The target was a RapZ C-terminal domain-containing protein from Actinomycetes.

Target sequence: MTTDTTTSYHLELPGELIRFRIESFGYLHTGGAAPEAADLVLDVRHALKDPHVAPELRQLTGRDAAVRANVLRQPGAGDLVAGVVATALALRPSADARSMLVHVAIGCQGGRHRSVVLATEVAARLFAAGFGVHVQHSHLDRPVVAR

Starting antibody Fv, with heavy (HC) and light (LC) chains each numbered sequentially: VH: EVQLQESGPSLVKPSQTLSLTCSVTGDSITRGDWSWIRKFPGNKLEYMGYIRNNGYTYYHPSLKSRISITRDTSKNQYYLQLNSVTTEDTATYYCASLSKNVWGAGTTVTVSS VL: DIVLTQSPATLSVTPGDSVSLSCRASQSITVFLHWYQQKSHESPRLLIKYAKVLQSGIPSRFSGSGSGTDFTLSINSVETEDFGMYFCQQDYDRSLTFGGGTKLEIK

All structures here were modeled, and every binding effect is a prediction rather than a measurement.

The first candidate combined HC Tyr50Phe/LC Phe32Met. HC Tyr50 had no steady target contact, while LC Phe32, in CDR-L1, lay against target Tyr9 and Thr120. The candidate ranked worse than the starting design, which remained the parent sequence. No reliable binding pose emerged. Flexible methionine may have been a poor substitute for a flat ring, although either replacement could have been responsible.

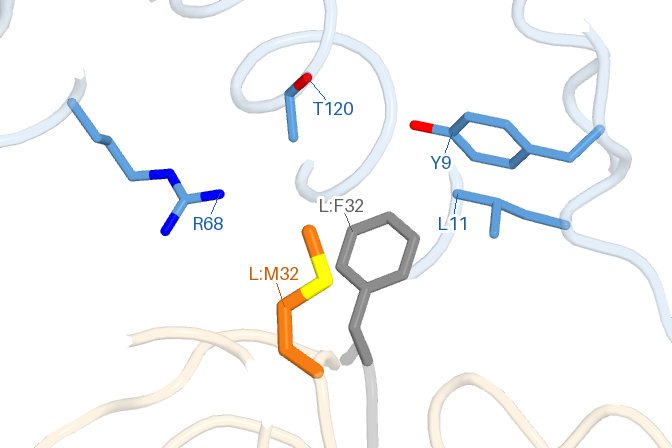
LC Phe32Met beside target Tyr9, Leu11 and Thr120, with the old side chain gray, the new one orange and target residues blue. The close-ups each come from a single predicted structure, whose polar contacts are dashed; only those that persist from model to model count as bonds in the text.

Next came HC Arg52Leu/LC Asp91Tyr. In CDR-H2, Arg52 formed a salt bridge with target Asp141 and a hydrogen bond to target Thr6; in CDR-L3, the Asp91 backbone hydrogen-bonded to target Arg63. The pair was predicted to be deleterious and was dropped. Its new contacts were uncertain, but leucine cannot form a salt bridge, and the bulky tyrosine may have disturbed its loop.

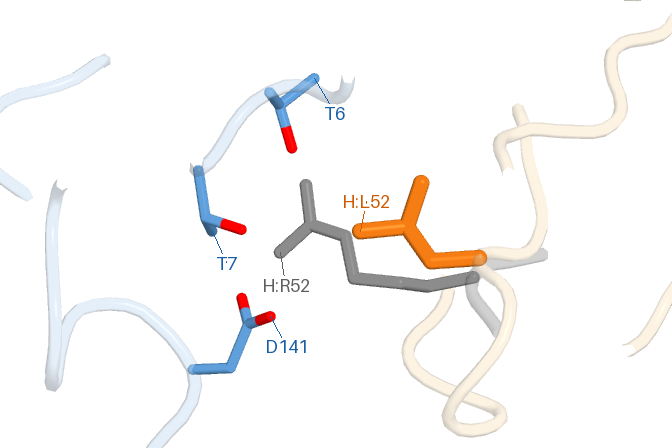
HC Arg52Leu overlaid on the parent pose, near target Thr6 and Asp141.

LC Phe32Leu changed only the ring that met target Tyr9 and Thr120. This candidate was a poorer predicted binder and was set aside. It could not be placed confidently on the target. Since leucine is also hydrophobic, the position probably depended on the size or flat shape of phenylalanine.

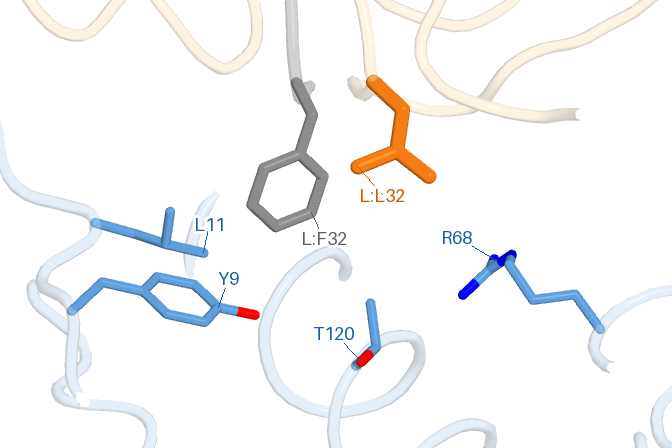
LC Phe32Leu with target Tyr9, Leu11 and Thr120.

LC Phe32Gly/Tyr92Phe removed that same ring along with a hydroxyl in CDR-L3. LC Tyr92 had rested against target Arg68, bonded to it through the backbone, and hydrogen-bonded to target Glu121. The combination was computed to be unfavorable, so the parent sequence stood. With no dependable pose, lost packing and a lost hydroxyl bond were both plausible causes.

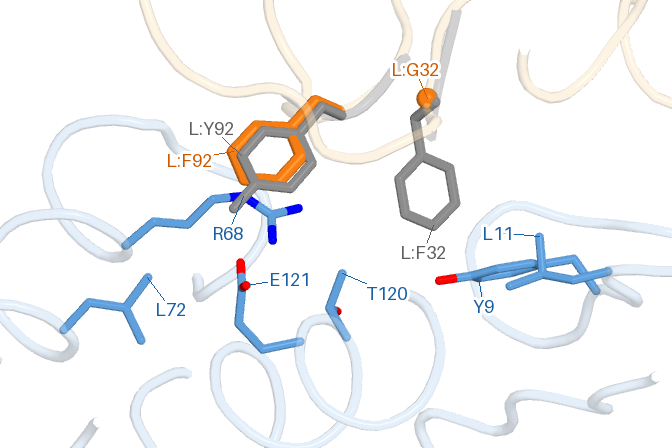
LC Phe32Gly/Tyr92Phe overlaid on the parent pose, among target Tyr9, Arg68, Thr120 and Glu121.

LC Asp91Glu/Tyr92Trp enlarged two neighbors that between them held target Arg63, Arg68 and Glu121. These replacements were predicted to weaken binding and were not kept. The modeled complex was unreliable. Although acidic and aromatic character survived, the larger side chains may not have suited the loop's hydrogen-bond geometry.

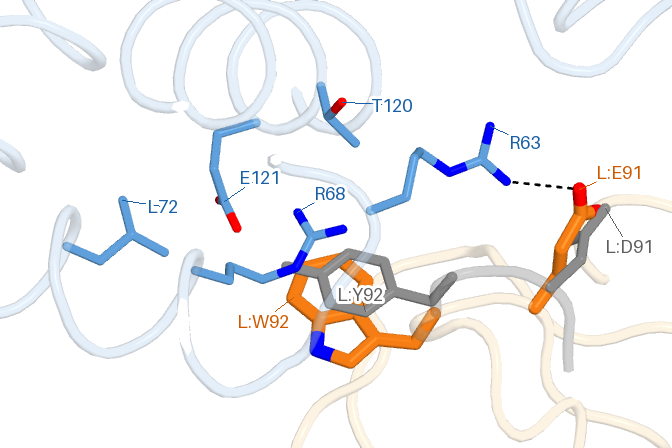
LC Asp91Glu/Tyr92Trp near target Arg63, Arg68 and Glu121.

The next candidate carried LC Lys52Arg/Arg94Glu. In CDR-L2, Lys52 leaned on target Phe127. In CDR-L3, Arg94 formed a salt bridge with target Asp64 while lying against target Arg63, with which it shared a backbone hydrogen bond. The candidate ranked far better and became the parent sequence.

LC Glu94 kept the backbone bond and made a salt bridge with target Arg63, though it now sat near the like charge of Asp64. LC Arg52 retained the contact with target Phe127 and added a hydrogen bond to its backbone. Elsewhere, HC Asn54 reached target Asp141, and LC Asp93 lost a hydrogen bond to the target Ala65 backbone. Giving target Arg63 an opposite charge plausibly helped, but this candidate alone could not separate the two replacements.

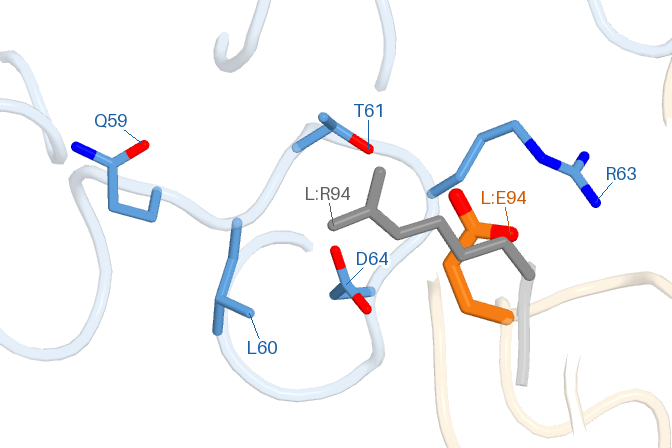
LC Arg94Glu beside target Arg63 and Asp64.

LC Ile29Val trimmed a CDR-L1 residue that had no lasting contact with the target. The replacement was predicted to be beneficial and was carried forward. Valine made no steady contact either, but LC Asp93 regained its bond to the target Ala65 backbone, while also approaching the negative charge of target Asp64. The smaller side chain may have acted indirectly, letting the neighboring loops settle differently.

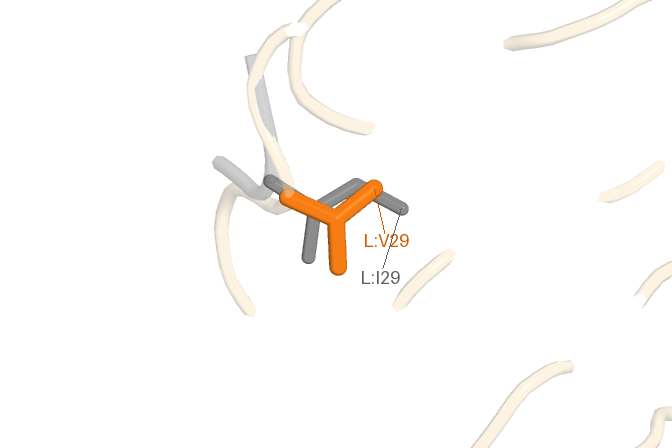
LC Ile29Val, with no target residue close enough to draw.

HC Asn101Asp/LC Ser95Ala altered CDR-H3 and CDR-L3 at positions that likewise lacked steady target contacts. The result was a better predicted binder, and both replacements joined the parent sequence. Neither new residue engaged the target, although HC Arg52 no longer sat close to target Arg63. Reduced repulsion between those arginines may have contributed; direct contacts offered no explanation.

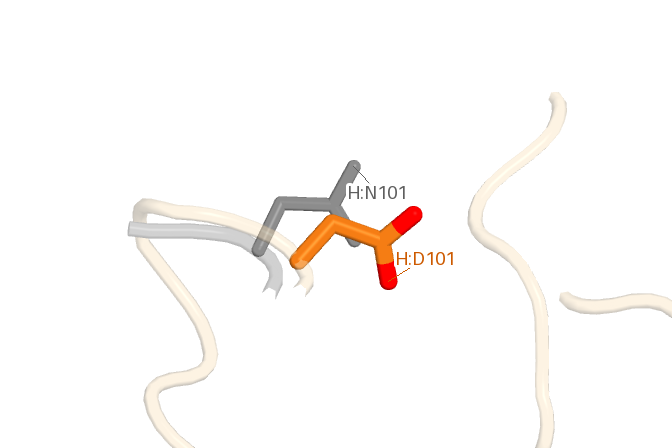
HC Asn101Asp, with no target residue near enough to show.

LC Phe32Trp enlarged the ring that by now nestled against target Tyr9, Leu11 and Thr120. It ranked far worse and was discarded. No trustworthy pose was found, perhaps because the indole was too large for the space. Together with the leucine result, this suggested that the site required a particular fit, which neither hydrophobicity nor aromaticity guaranteed.

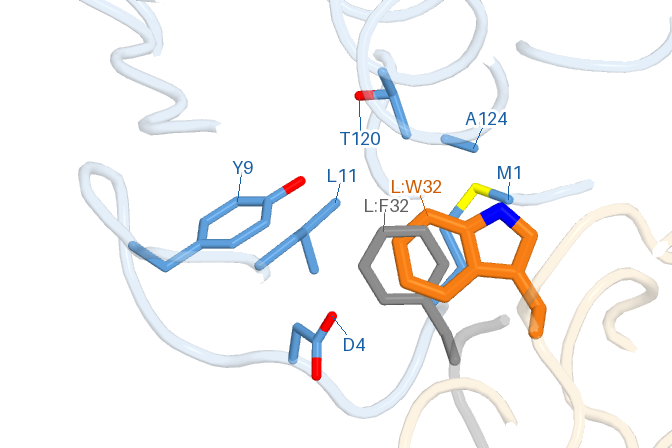
LC Phe32Trp among target Tyr9, Leu11, Thr120 and Ala124.

In LC Lys49Tyr/Tyr50Met, the framework lysine had only grazed target Asp4, whereas the CDR-L2 tyrosine had covered target Leu11 and Phe127. The pair was computed to be strongly unfavorable and was left behind. Its contacts could not be assigned. Methionine may have covered this hydrophobic patch less well than a ring, or the new tyrosine may have crowded it.

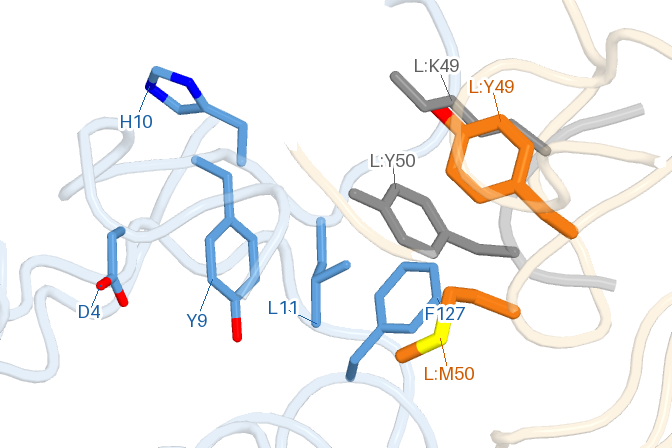
LC Lys49Tyr/Tyr50Met with target Asp4, Leu11 and Phe127.

HC Arg52His/LC Tyr92Asn replaced the salt-bridge partner of target Asp141 and the tyrosine that bonded to target Arg68 and Glu121. Binding was predicted to weaken greatly, and the parent sequence was retained. The pose was uncertain. Both new side chains were shorter, and histidine is mostly uncharged, so either could have failed to hold its former partners.

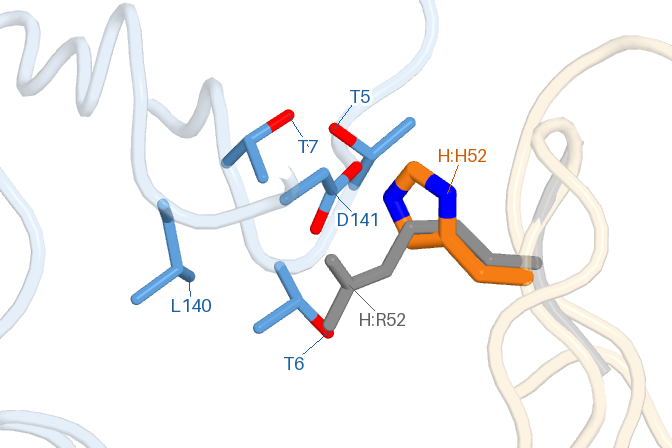
HC Arg52His overlaid on the parent pose, near target Thr6, Leu140 and Asp141.

LC Tyr50Met/Tyr92Glu exchanged two tyrosines, one facing target Leu11 and Phe127 and the other target Arg68 and Glu121. This was a much poorer predicted binder and was not adopted. It gave no convincing pose. Glutamate might have paired with Arg68, but it risked repelling Glu121, and two packing rings were gone at once.

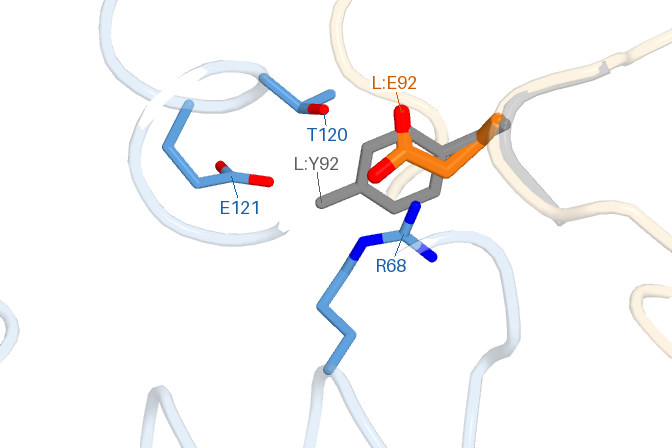
LC Tyr92Glu overlaid on the parent pose, beside target Arg68, Thr120 and Glu121.

LC Arg52Met/Val53Ile changed adjacent CDR-L2 residues. The arginine had hydrogen-bonded to the target Phe127 backbone, and the valine had touched target Pro14 and Phe127. The pair was predicted to be neutral, leaving the parent sequence in place. Methionine traded the hydrogen bond for packing against Phe127, and isoleucine kept valine's contacts. Meanwhile, HC Tyr50 gained a hydrogen bond to target Thr6, and HC Arg52 lost its packing against target Asp141. This stretch of CDR-L2 appeared tolerant as long as the hydrophobic surface stayed covered.

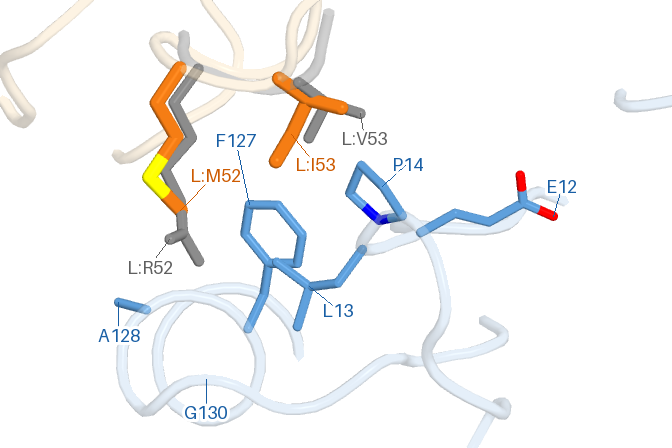
LC Arg52Met/Val53Ile near target Pro14 and Phe127.

LC Arg52Lys restored the original residue in place of the arginine bonded to the target Phe127 backbone. The candidate ranked about the same, and arginine stayed. Lysine lay against Phe127 without that bond, and HC Tyr50 again gained a bond to target Thr6. The reversion implied that LC Arg94Glu had supplied most of the earlier pair's large predicted gain, although the background sequence had since changed.

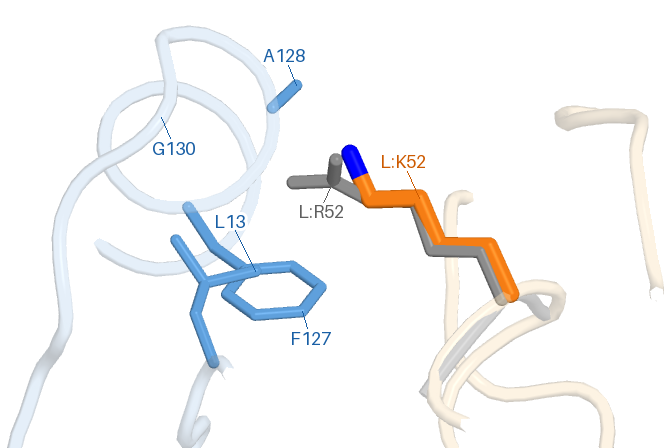
LC Arg52Lys beside target Phe127, Ala128 and Gly130.

HC Gly32Leu/Asp33Asn modified CDR-H1. The glycine had brushed target Thr3 and Thr5, while the aspartate lay against Thr5 and hydrogen-bonded to the Thr6 backbone. The pair was computed to be unfavorable and was not retained. Leucine made only glancing contact with target Thr3 and Asp4, asparagine bonded to Thr6 without the former backbone contact, and HC Arg52 again came near target Arg63. Poorly buried bulk, the altered bond or renewed repulsion could each have mattered.

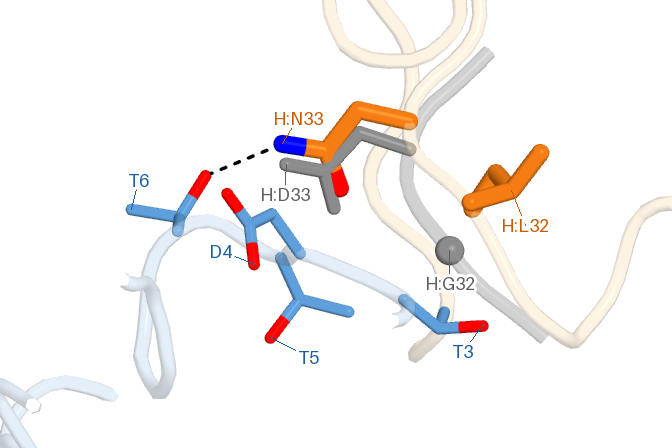
HC Gly32Leu/Asp33Asn along target Thr3, Asp4, Thr5 and Thr6.

The best design overall carried HC Asn101Asp and LC Ile29Val/Lys52Arg/Arg94Glu/Ser95Ala, and it ranked far better than the start.

Final sequence: VH: EVQLQESGPSLVKPSQTLSLTCSVTGDSITRGDWSWIRKFPGNKLEYMGYIRNNGYTYYHPSLKSRISITRDTSKNQYYLQLNSVTTEDTATYYCASLSKDVWGAGTTVTVSS VL: DIVLTQSPATLSVTPGDSVSLSCRASQSVTVFLHWYQQKSHESPRLLIKYARVLQSGIPSRFSGSGSGTDFTLSINSVETEDFGMYFCQQDYDEALTFGGGTKLEIK

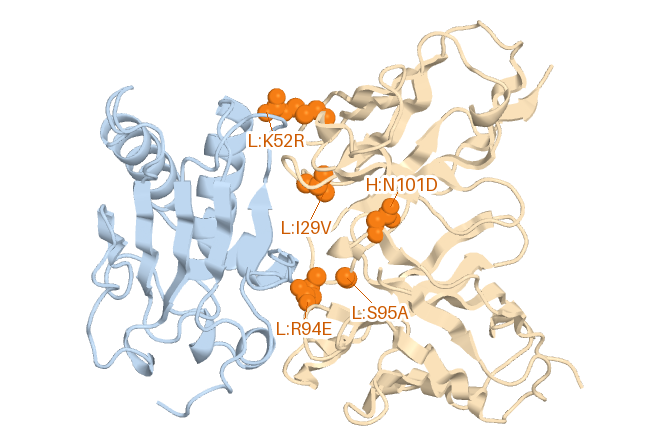
The final complex, with the target pale blue, the binder pale orange and side chains that differ from the start as orange spheres.

Against this target, the predictions favored closely fitting aromatic residues: LC Phe32 against target Tyr9, Leu11 and Thr120, LC Tyr50 over target Leu11 and Phe127, and LC Tyr92 bonding to target Arg68 and Glu121. The evidence was firmest for LC Phe32, since the tyrosines were changed only in paired replacements. LC Val31 and Val53 completed the cover of target Phe127, and LC position 52 accepted several long side chains.

Among polar contacts, the predictions favored glutamate at LC position 94 facing target Arg63, with HC Arg52 and Asn54 at target Asp141, and HC Asp33 and Ser99 along target Asp4 to Thr6. Modest replacements outside the contact surface were also computed to help. The changes to avoid, by these predictions, were resizing LC Phe32 and the combinations that replaced the contacting tyrosines, removed HC Arg52, or added bulk to CDR-H1 while neutralizing its aspartate.